# Side-chain swaps in a nanobody against a Rhodococcus SRPBCC protein

The target, an SRPBCC domain-containing protein from Rhodococcus, or possibly one domain of it: MSDVLTQSITIATSPEEVWTLLTTLDAITGWYEEWDEIEHISSVESLKMDFTFRLKNHSKKQEVTCRVVEVDAPRRLSWNEYSDRGSGVRVSFVLAPDGAGSTVLTHSKRTIAAIDNY

The starting nanobody: QVQLQESGGGLVQAGGSLRLSCTASGRTLSIVNMGWFRQAPGKEREFVATVFLYGGSTDYADSVKGRFTISRDNAKNTVYLQMNSLKPEDTAVYYCAAETVTIGRLRFSWDYWGQGTQVTVSS

Predicted structure:
């Protein structure tokens, strides 16, 4: 049974503009508070399927490698976060208009089974 | 922490123009929205204009539409309010404000405000 942590926030703008916020790579550590440094691994600067980057938290001495696994602009963005231990976390962002000009952003994390590739 | 500094206020005759500037410093990566509010003596603070920094969408109070234009220079962490066709009723202290978001803590709020700059429009 996977644990799922889900949180929602309303942002007073369109899904397209929230999408631009989420996909501006150099801005991620401004709003994604858990991490204080991002390192681009992929040479392509667009957030697309299989795009890979690293996130670091210096005070906790944690790092994860992230791979984009879902892109449905401007509605859904997901990546998997992998640590040294083999277990992964799927992080998802789902955007829905609220009918009044704002966007409900749902952020979720789900532990995923580690699939070691030999 | 974010600090905001306004400039550009002053005295101007009705029908004139002014341009206000607001520069953000400190931890600016969390800022997603910037705007202007104003407060005339004896009145409540009122919304004037905003710009979303990740797409450029703008919004204006009805009383200033067509006369005021908000714009931004992200490289300078600065927003501008171009105020044209000024009227005596535009006389107020104008405040710059910044809205931040932190998704891990689910915060989105106008947390940061400047000190204000006086705009006086004479007849």
């Amino acid at each position: 049974m996977s644990d799922v942590l889900t949180q929602s926030i309303t942002i007073a703008t369109s899904p397209e503009e929230v999408w631009t916020l989420l996909t501006t790579l150099d801005a991620i550590t401004g709003w994604y508070e858990e991490w204080d440094e991002i390192e681009h691994i992929s040479s392509v600067e667009s957030l697309k399927m299989d795009f890979t980057f690293r996130l670091k938290n210096h005070s906790k001495k944690q790092e994860v490698t992230c791979r984009v696994v879902e892109v449905d602009a401007p509605r859904r963005l997901s990546w998997n976060e992998y640590s040294d231990r083999g277990s992964g976390v799927r992080v998802s962002f789902v955007l829905a208009p609220d009918g009044a000009g704002s966007t409900v952003l749902t952020h979720s994390k789900r532990t995923i089974a580690a699939i070691d590739n030999y | 922490q974010v600090q905001l500094q306004e400039s550009g206020g002053g005295l101007v005759q009705a029908g004139g123009s002014l341009r206000l500037s607001c520069t953000a410093s400190g931890r600016t990566l969390s800022i997603v929205n910037m705007g202007w509010f104003r407060q005339a003596p004896g009145k409540e603070r009122e919304f004037v204009a905003t710009v979303f920094l990740y797409g450029g969408s703008t919004d204006y109070a009805d009383s200033v539409k067509g006369r005021f234009t908000i714009s931004r220079d992200n490289a300078k962490n600065t927003v501008y309010l171009q105020m044209n066709s000024l009227k005596p009723e535009d006389t107020a202290v104008y405040y710059c404000a910044a809205e931040t978001v932190t998704i891990g803590r689910l915060r989105f709020s106008w947390d940061y405000w400047g000190q204000g700059t006086q705009v006086t429009v004479s007849s």

Residues are numbered sequentially along each chain, not by an antibody scheme. Nothing here has been assayed: the structures and all effects on binding are computed predictions.

The target's site spans a strand carrying Ile9 and Ile11, a helical stretch from Glu17 to Trp31, and loop residues including Thr13, Thr24 and Glu33. The nanobody's CDR1 and CDR2 loops lie mainly against the helical stretch, while CDR3 reaches the strand, Trp31 and Glu33. Each round is compared with the parent sequence, the best design up to that point.

## Round 1: R107P

Arg107, in CDR3, only brushes the target's Ile9. With R107P, predicted binding comes out weaker than for the parent sequence, and the swap is dropped. The variant has no reliable pose. Since arginine contributes little direct contact, proline may act by bending the loop or removing a backbone NH.

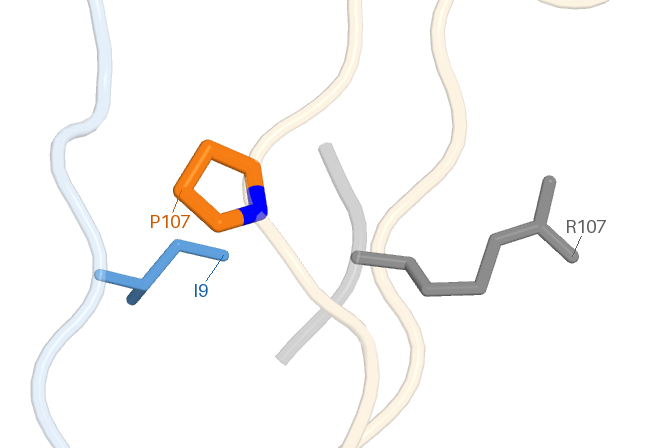
R107P laid onto the parent's pose near Ile9, with the old side chain gray, the new one orange and target residues blue. Here and below, any dashes link polar atoms that lie close in one sampled model; the description keeps to bonds found in a majority of the models.

## Round 2: R105H

Arg105, in CDR3, lies against the target's Glu33 and forms a salt bridge with it. The R105H mutant is predicted to bind more avidly and becomes the parent sequence. Histidine still rests on Glu33, now with a hydrogen bond. A shorter, less flexible side chain may pay less to settle there, while an exposed salt bridge often gains little over contact with water.

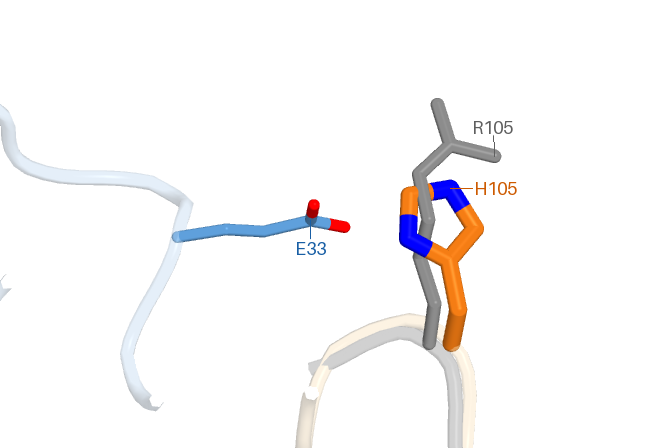
R105H beside the target's Glu33.

## Round 3: F52E

The ring of Phe52, in CDR2, rests on the target's Thr13 and Glu17. The F52E variant's predicted engagement fades sharply, so phenylalanine stays. No dependable pose emerges. Losing the broad nonpolar ring is a plausible cause, and a carboxylate near Glu17 could add repulsion.

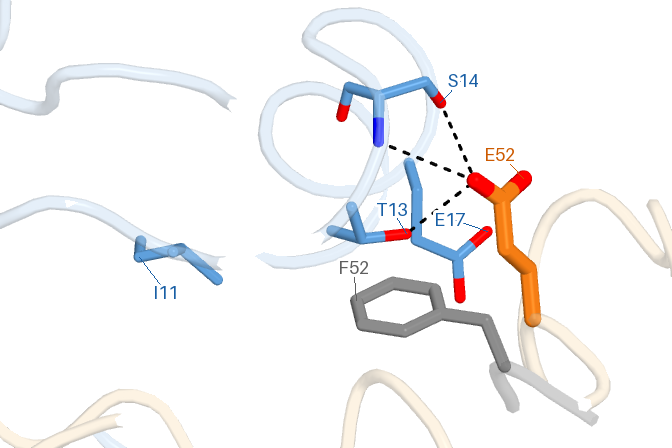
F52E with the target's Ile11, Thr13, Ser14 and Glu17.

## Round 4: G55R

Gly55, in CDR2, just grazes the target's Glu17. For G55R, the modelled interface binds far worse, and the swap is rejected. The variant cannot be placed with confidence. Although arginine complements a glutamate in charge, this turn may lack room for a side chain or need backbone angles that favor glycine.

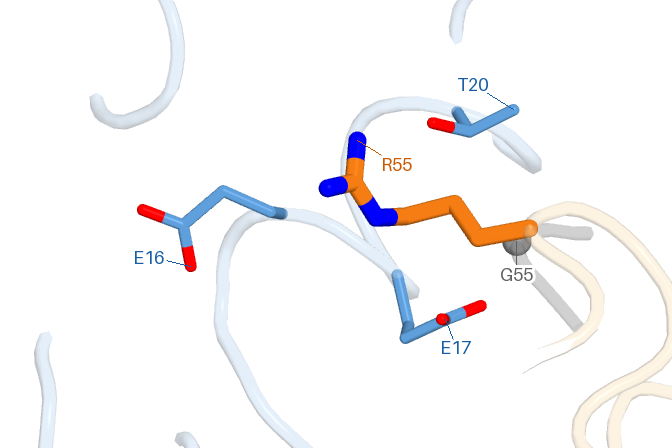
G55R near the target's Glu16, Glu17 and Thr20.

## Round 5: Y54P

Tyr54, in CDR2, covers the target's Thr20, Leu21, Thr24 and Ala27. The predicted consequence of Y54P is that binding worsens greatly, leaving the parent sequence in place. The pose becomes uncertain. Proline cannot span the surface that an aromatic ring covers, and it may also distort the turn.

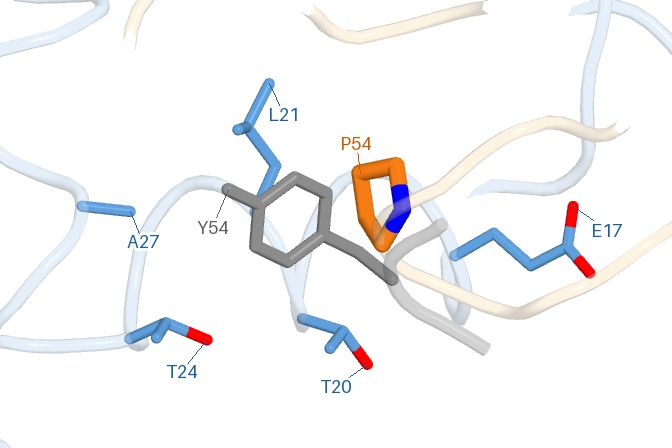
Y54P with the target's Glu17, Thr20, Leu21, Thr24 and Ala27.

## Round 6: F52S

Serine replaces the binder's Phe52, which lies on the target's Thr13 and Glu17. With F52S, computed binding comes out far weaker, and the swap is set aside. Again there is no trustworthy pose. Serine is uncharged, so loss of the ring explains both swaps here better than repulsion alone.

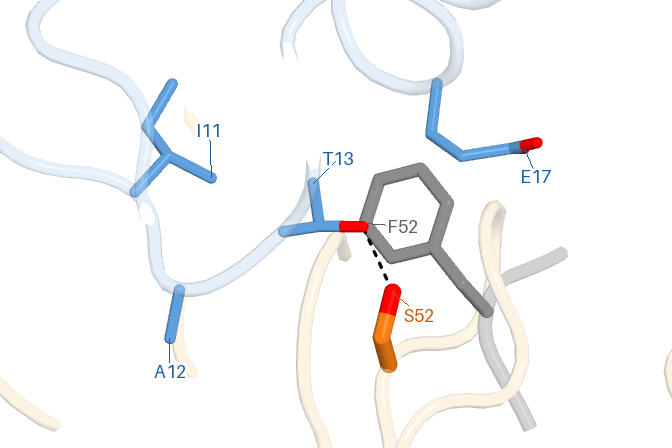
F52S with the target's Ile11, Ala12, Thr13 and Glu17.

## Round 7: V101L

In the parent sequence, Val101 of CDR3 only skims the target's Ile9, Ile11, Leu21, Gly30 and Trp31. The V101L mutant is expected to bind more avidly and is carried forward. Leucine settles against Ile11 and Trp31, and the binder's His105 gains a backbone hydrogen bond to Glu33. The longer side chain probably fills hydrophobic space that valine leaves open.

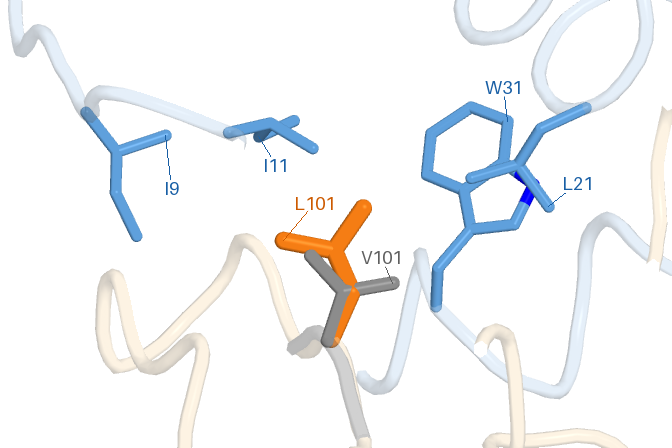
V101L among the target's Ile9, Ile11, Leu21 and Trp31.

## Round 8: F108Y

Phe108, in CDR3, sits on the target's Ile9, Ile11 and Ala12. The F108Y variant's engagement likely intensifies in the model, making it the new parent sequence. Tyrosine lies along Ile9, Thr10 and Ile11 and hydrogen-bonds to the backbone of Ala12, though the binder's Leu101 slips off Trp31. The added hydroxyl plausibly supplies a polar anchor while the ring keeps its nonpolar contact.

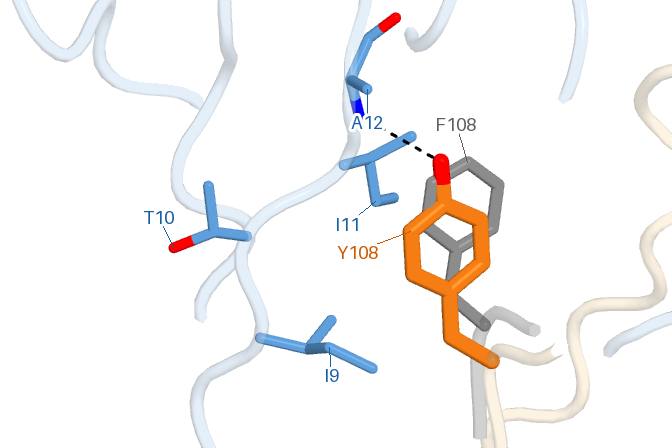
F108Y along the target's Ile9, Thr10, Ile11 and Ala12.

## Round 9: G55T

Threonine takes the place of the binder's Gly55, at the fringe of the target's Glu17. For G55T, the interface is predicted to bind far worse, so glycine remains. No convincing pose is found. Threonine is much shorter than arginine, which suggests that the difficulty lies close to the backbone.

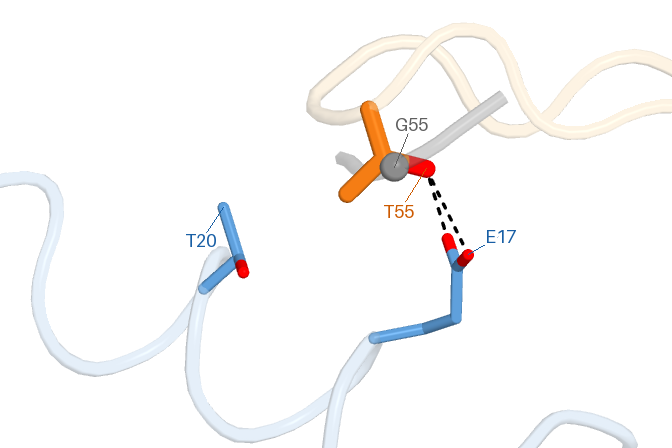
G55T near the target's Glu17 and Thr20.

## Round 10: G55S

The binder's Gly55, in glancing contact with the target's Glu17, now becomes serine. The computed effect of G55S is a large loss of binding, and the swap is discarded. Its pose is also unresolved. With long, branched and small replacements faring alike, the turn seems to need glycine's flexibility or its lack of bulk.

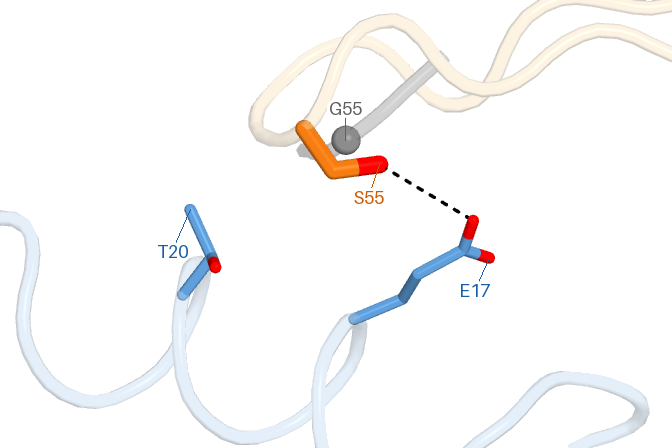
G55S near the target's Glu17 and Thr20.

## Round 11: L29N and V32A

In CDR1, Leu29 lightly touches the target's Asp26, Ala27, Thr29 and Gly30, while Val32 rests on its Leu21. With L29N and V32A together, predicted binding comes out stronger, and both enter the parent sequence.

Asn29 hydrogen-bonds to the target's Thr29 and the backbone of Asp26, and Ala32 keeps the Leu21 contact. CDR3 shifts too: Leu101 gains the target's Trp31 and Leu105, Ile103 trades Leu105 for Tyr32, and Tyr108 loses its bond to Ala12. An amide may suit this polar edge better than leucine, and alanine may let the loops reseat, but neither swap can be credited separately.

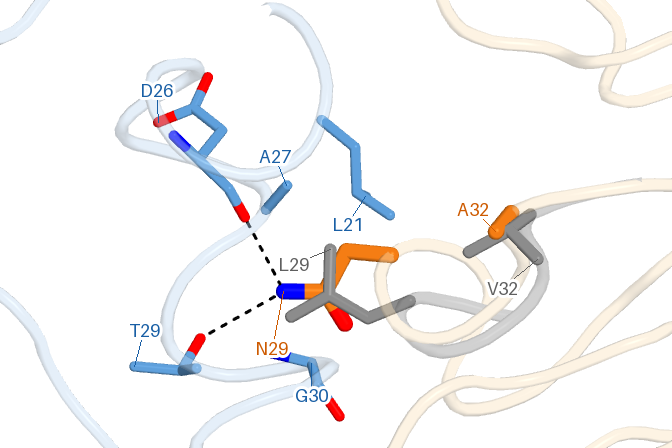
L29N and V32A with the target's Leu21, Asp26, Ala27, Thr29 and Gly30.

## Round 12: Y54F

This swap removes the hydroxyl from the binder's Tyr54, which spans the target's Thr20, Leu21, Thr24 and Ala27. The Y54F mutant is predicted to bind about as well as the parent sequence, which is retained. Phenylalanine covers the same residues, so the ring appears to do the work.

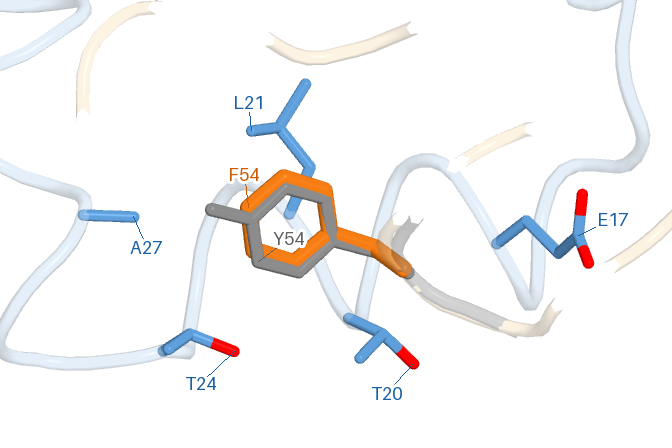
Y54F with the target's Glu17, Thr20, Leu21, Thr24 and Ala27.

## Round 13: G56I

Gly56, in CDR2, hydrogen-bonds through its backbone to the target's Glu17. The G56I variant's modelled engagement falls steeply, and the swap is not kept. No firm pose results. A bulky, β-branched residue may disturb the turn that presents this backbone to the glutamate.

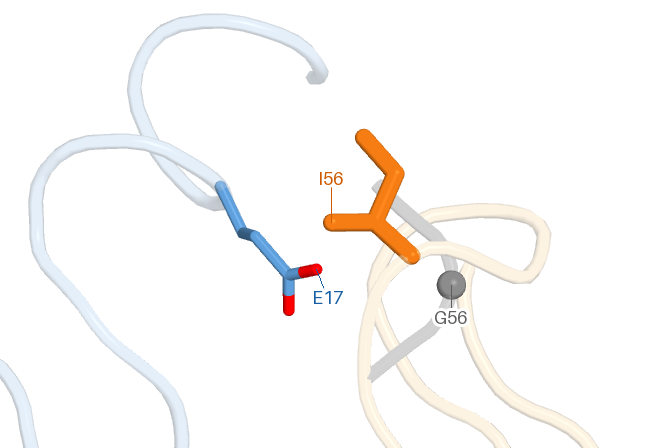
G56I laid onto the parent's pose beside the target's Glu17.

## Round 14: Y54T

Threonine replaces the binder's Tyr54, the ring over the target's Thr20, Leu21, Thr24 and Ala27. For Y54T, the computed interface binds far worse, so tyrosine stays. Threonine keeps Thr20 and Leu21 but loses Thr24 and Ala27, and a new contact between the binder's Leu101 and Leu21 does not compensate. Together with the proline and phenylalanine variants, this points to a need for aromatic reach.

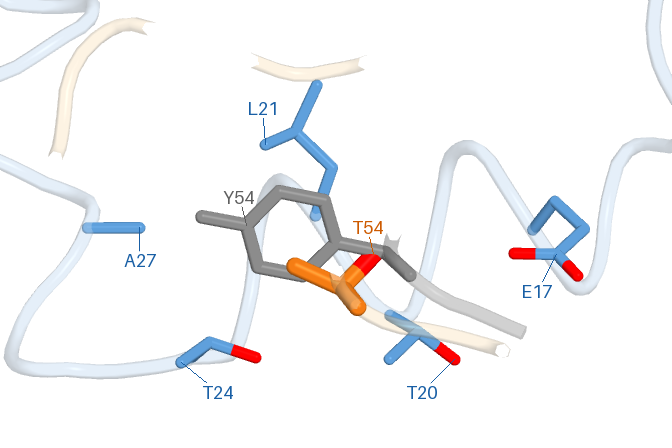
Y54T with the target's Glu17, Thr20, Leu21, Thr24 and Ala27.

## Round 15: T102S

Thr102, in CDR3, leans on the target's Glu33. Under T102S, predicted binding roughly holds, and the parent sequence stands. Serine hydrogen-bonds to Glu33, while the binder's Phe52 gains Ile11 and its Leu101 gains Ile9. Meanwhile Ala32, Leu101 and Ile103 lose the target's Leu21, Leu105 and Tyr32, respectively. The gains and losses seem to cancel.

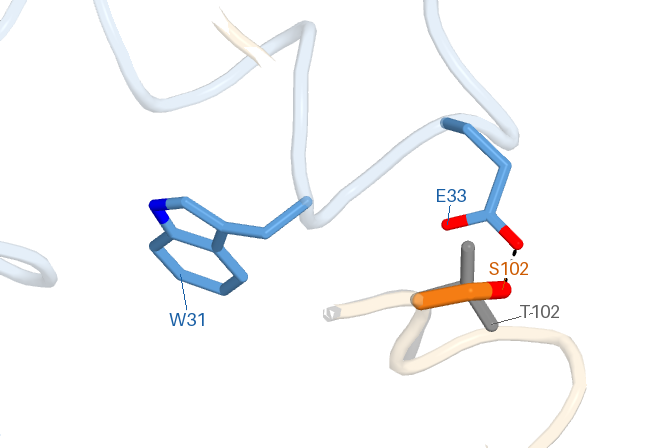
T102S near the target's Trp31 and Glu33.

## Round 16: S30D

Ser30, in CDR1, sits against the target's Gly30. With S30D, modelled binding comes out weaker, and serine is kept. Aspartate makes the same contact, so the contacts do not explain the loss. Stripping water from an unpaired charge is one possible cost.

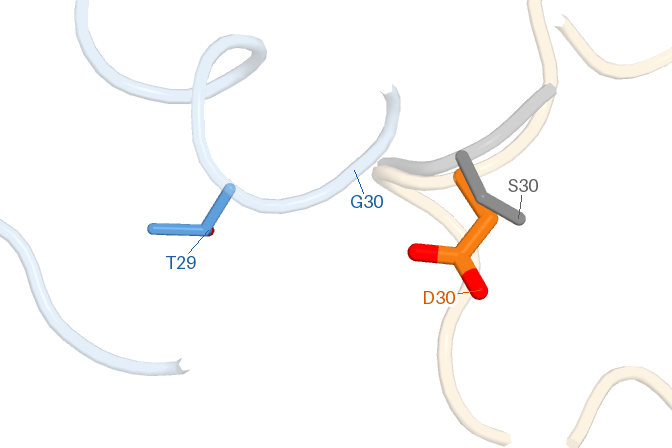
S30D beside the target's Thr29 and Gly30.

## Round 17: N29P and F52L

The binder's Asn29 hydrogen-bonds to the target's Thr29 and the backbone of Asp26, while Phe52 rests on Thr13 and Glu17. The mutant carrying N29P and F52L is expected to bind far less avidly, and neither swap is adopted. It has no reliable pose. Proline lacks asparagine's hydrogen-bonding groups and leucine lacks the flat ring, so either or both could be responsible.

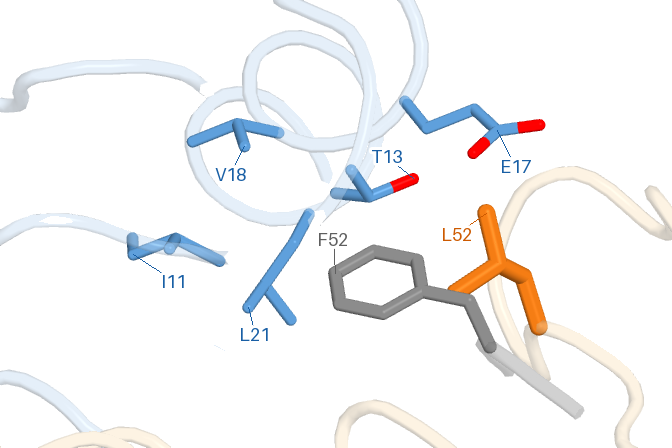
F52L with the target's Ile11, Thr13, Glu17, Val18 and Leu21.

## What the target asks of a binder

The best design comes from round 11 and combines L29N, V32A, V101L, R105H and F108Y. Its modelled interface is confident, and it is predicted to bind far better than the starting nanobody.

Its sequence: QVQLQESGGGLVQAGGSLRLSCTASGRTNSIANMGWFRQAPGKEREFVATVFLYGGSTDYADSVKGRFTISRDNAKNTVYLQMNSLKPEDTAVYYCAAETLTIGHLRYSWDYWGQGTQVTVSS

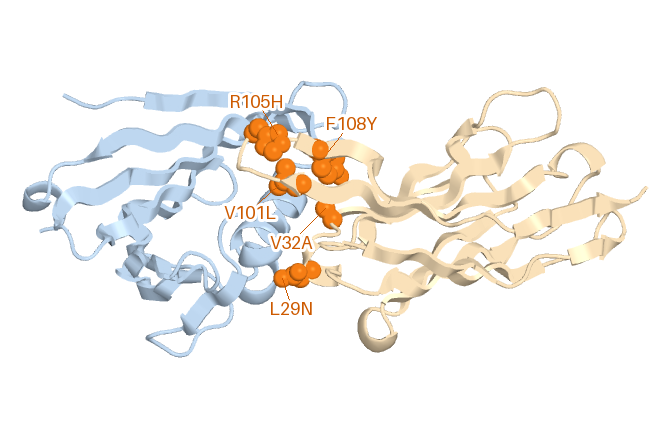
The final complex, with the target pale blue, the binder pale orange and side chains that differ from the start as orange spheres.

In CDR3, the predictions favor nonpolar side chains that fill the target's hydrophobic surface. Leu101 meets Ile11, Trp31 and Leu105. Ile103 meets Trp31, Tyr32, Phe93 and His107, and pairs its backbone with that of Trp31. Leu106 and Tyr108 cover the strand around Ile9. Near the target's Glu33, threonine or serine serves at binder position 102, and histidine is preferred to arginine at 105. The favorable swaps at 105 and 108 introduce hydrogen bonds that are absent from the final model, so those bonds are tentative explanations.

In CDR2, the predictions favor phenylalanine at 52, either tyrosine or phenylalanine at 54, and glycines at 55 and 56, with the backbones of Gly56 and Ser57 bonding to the target's Glu17. In CDR1, they favor Asn29 at the polar edge together with a small Ala32 over the target's Leu21.

The changes to avoid, by these same predictions, are removing either CDR2 ring, adding side chains to the glycine turn, and placing aspartate at binder position 30 or proline at 107.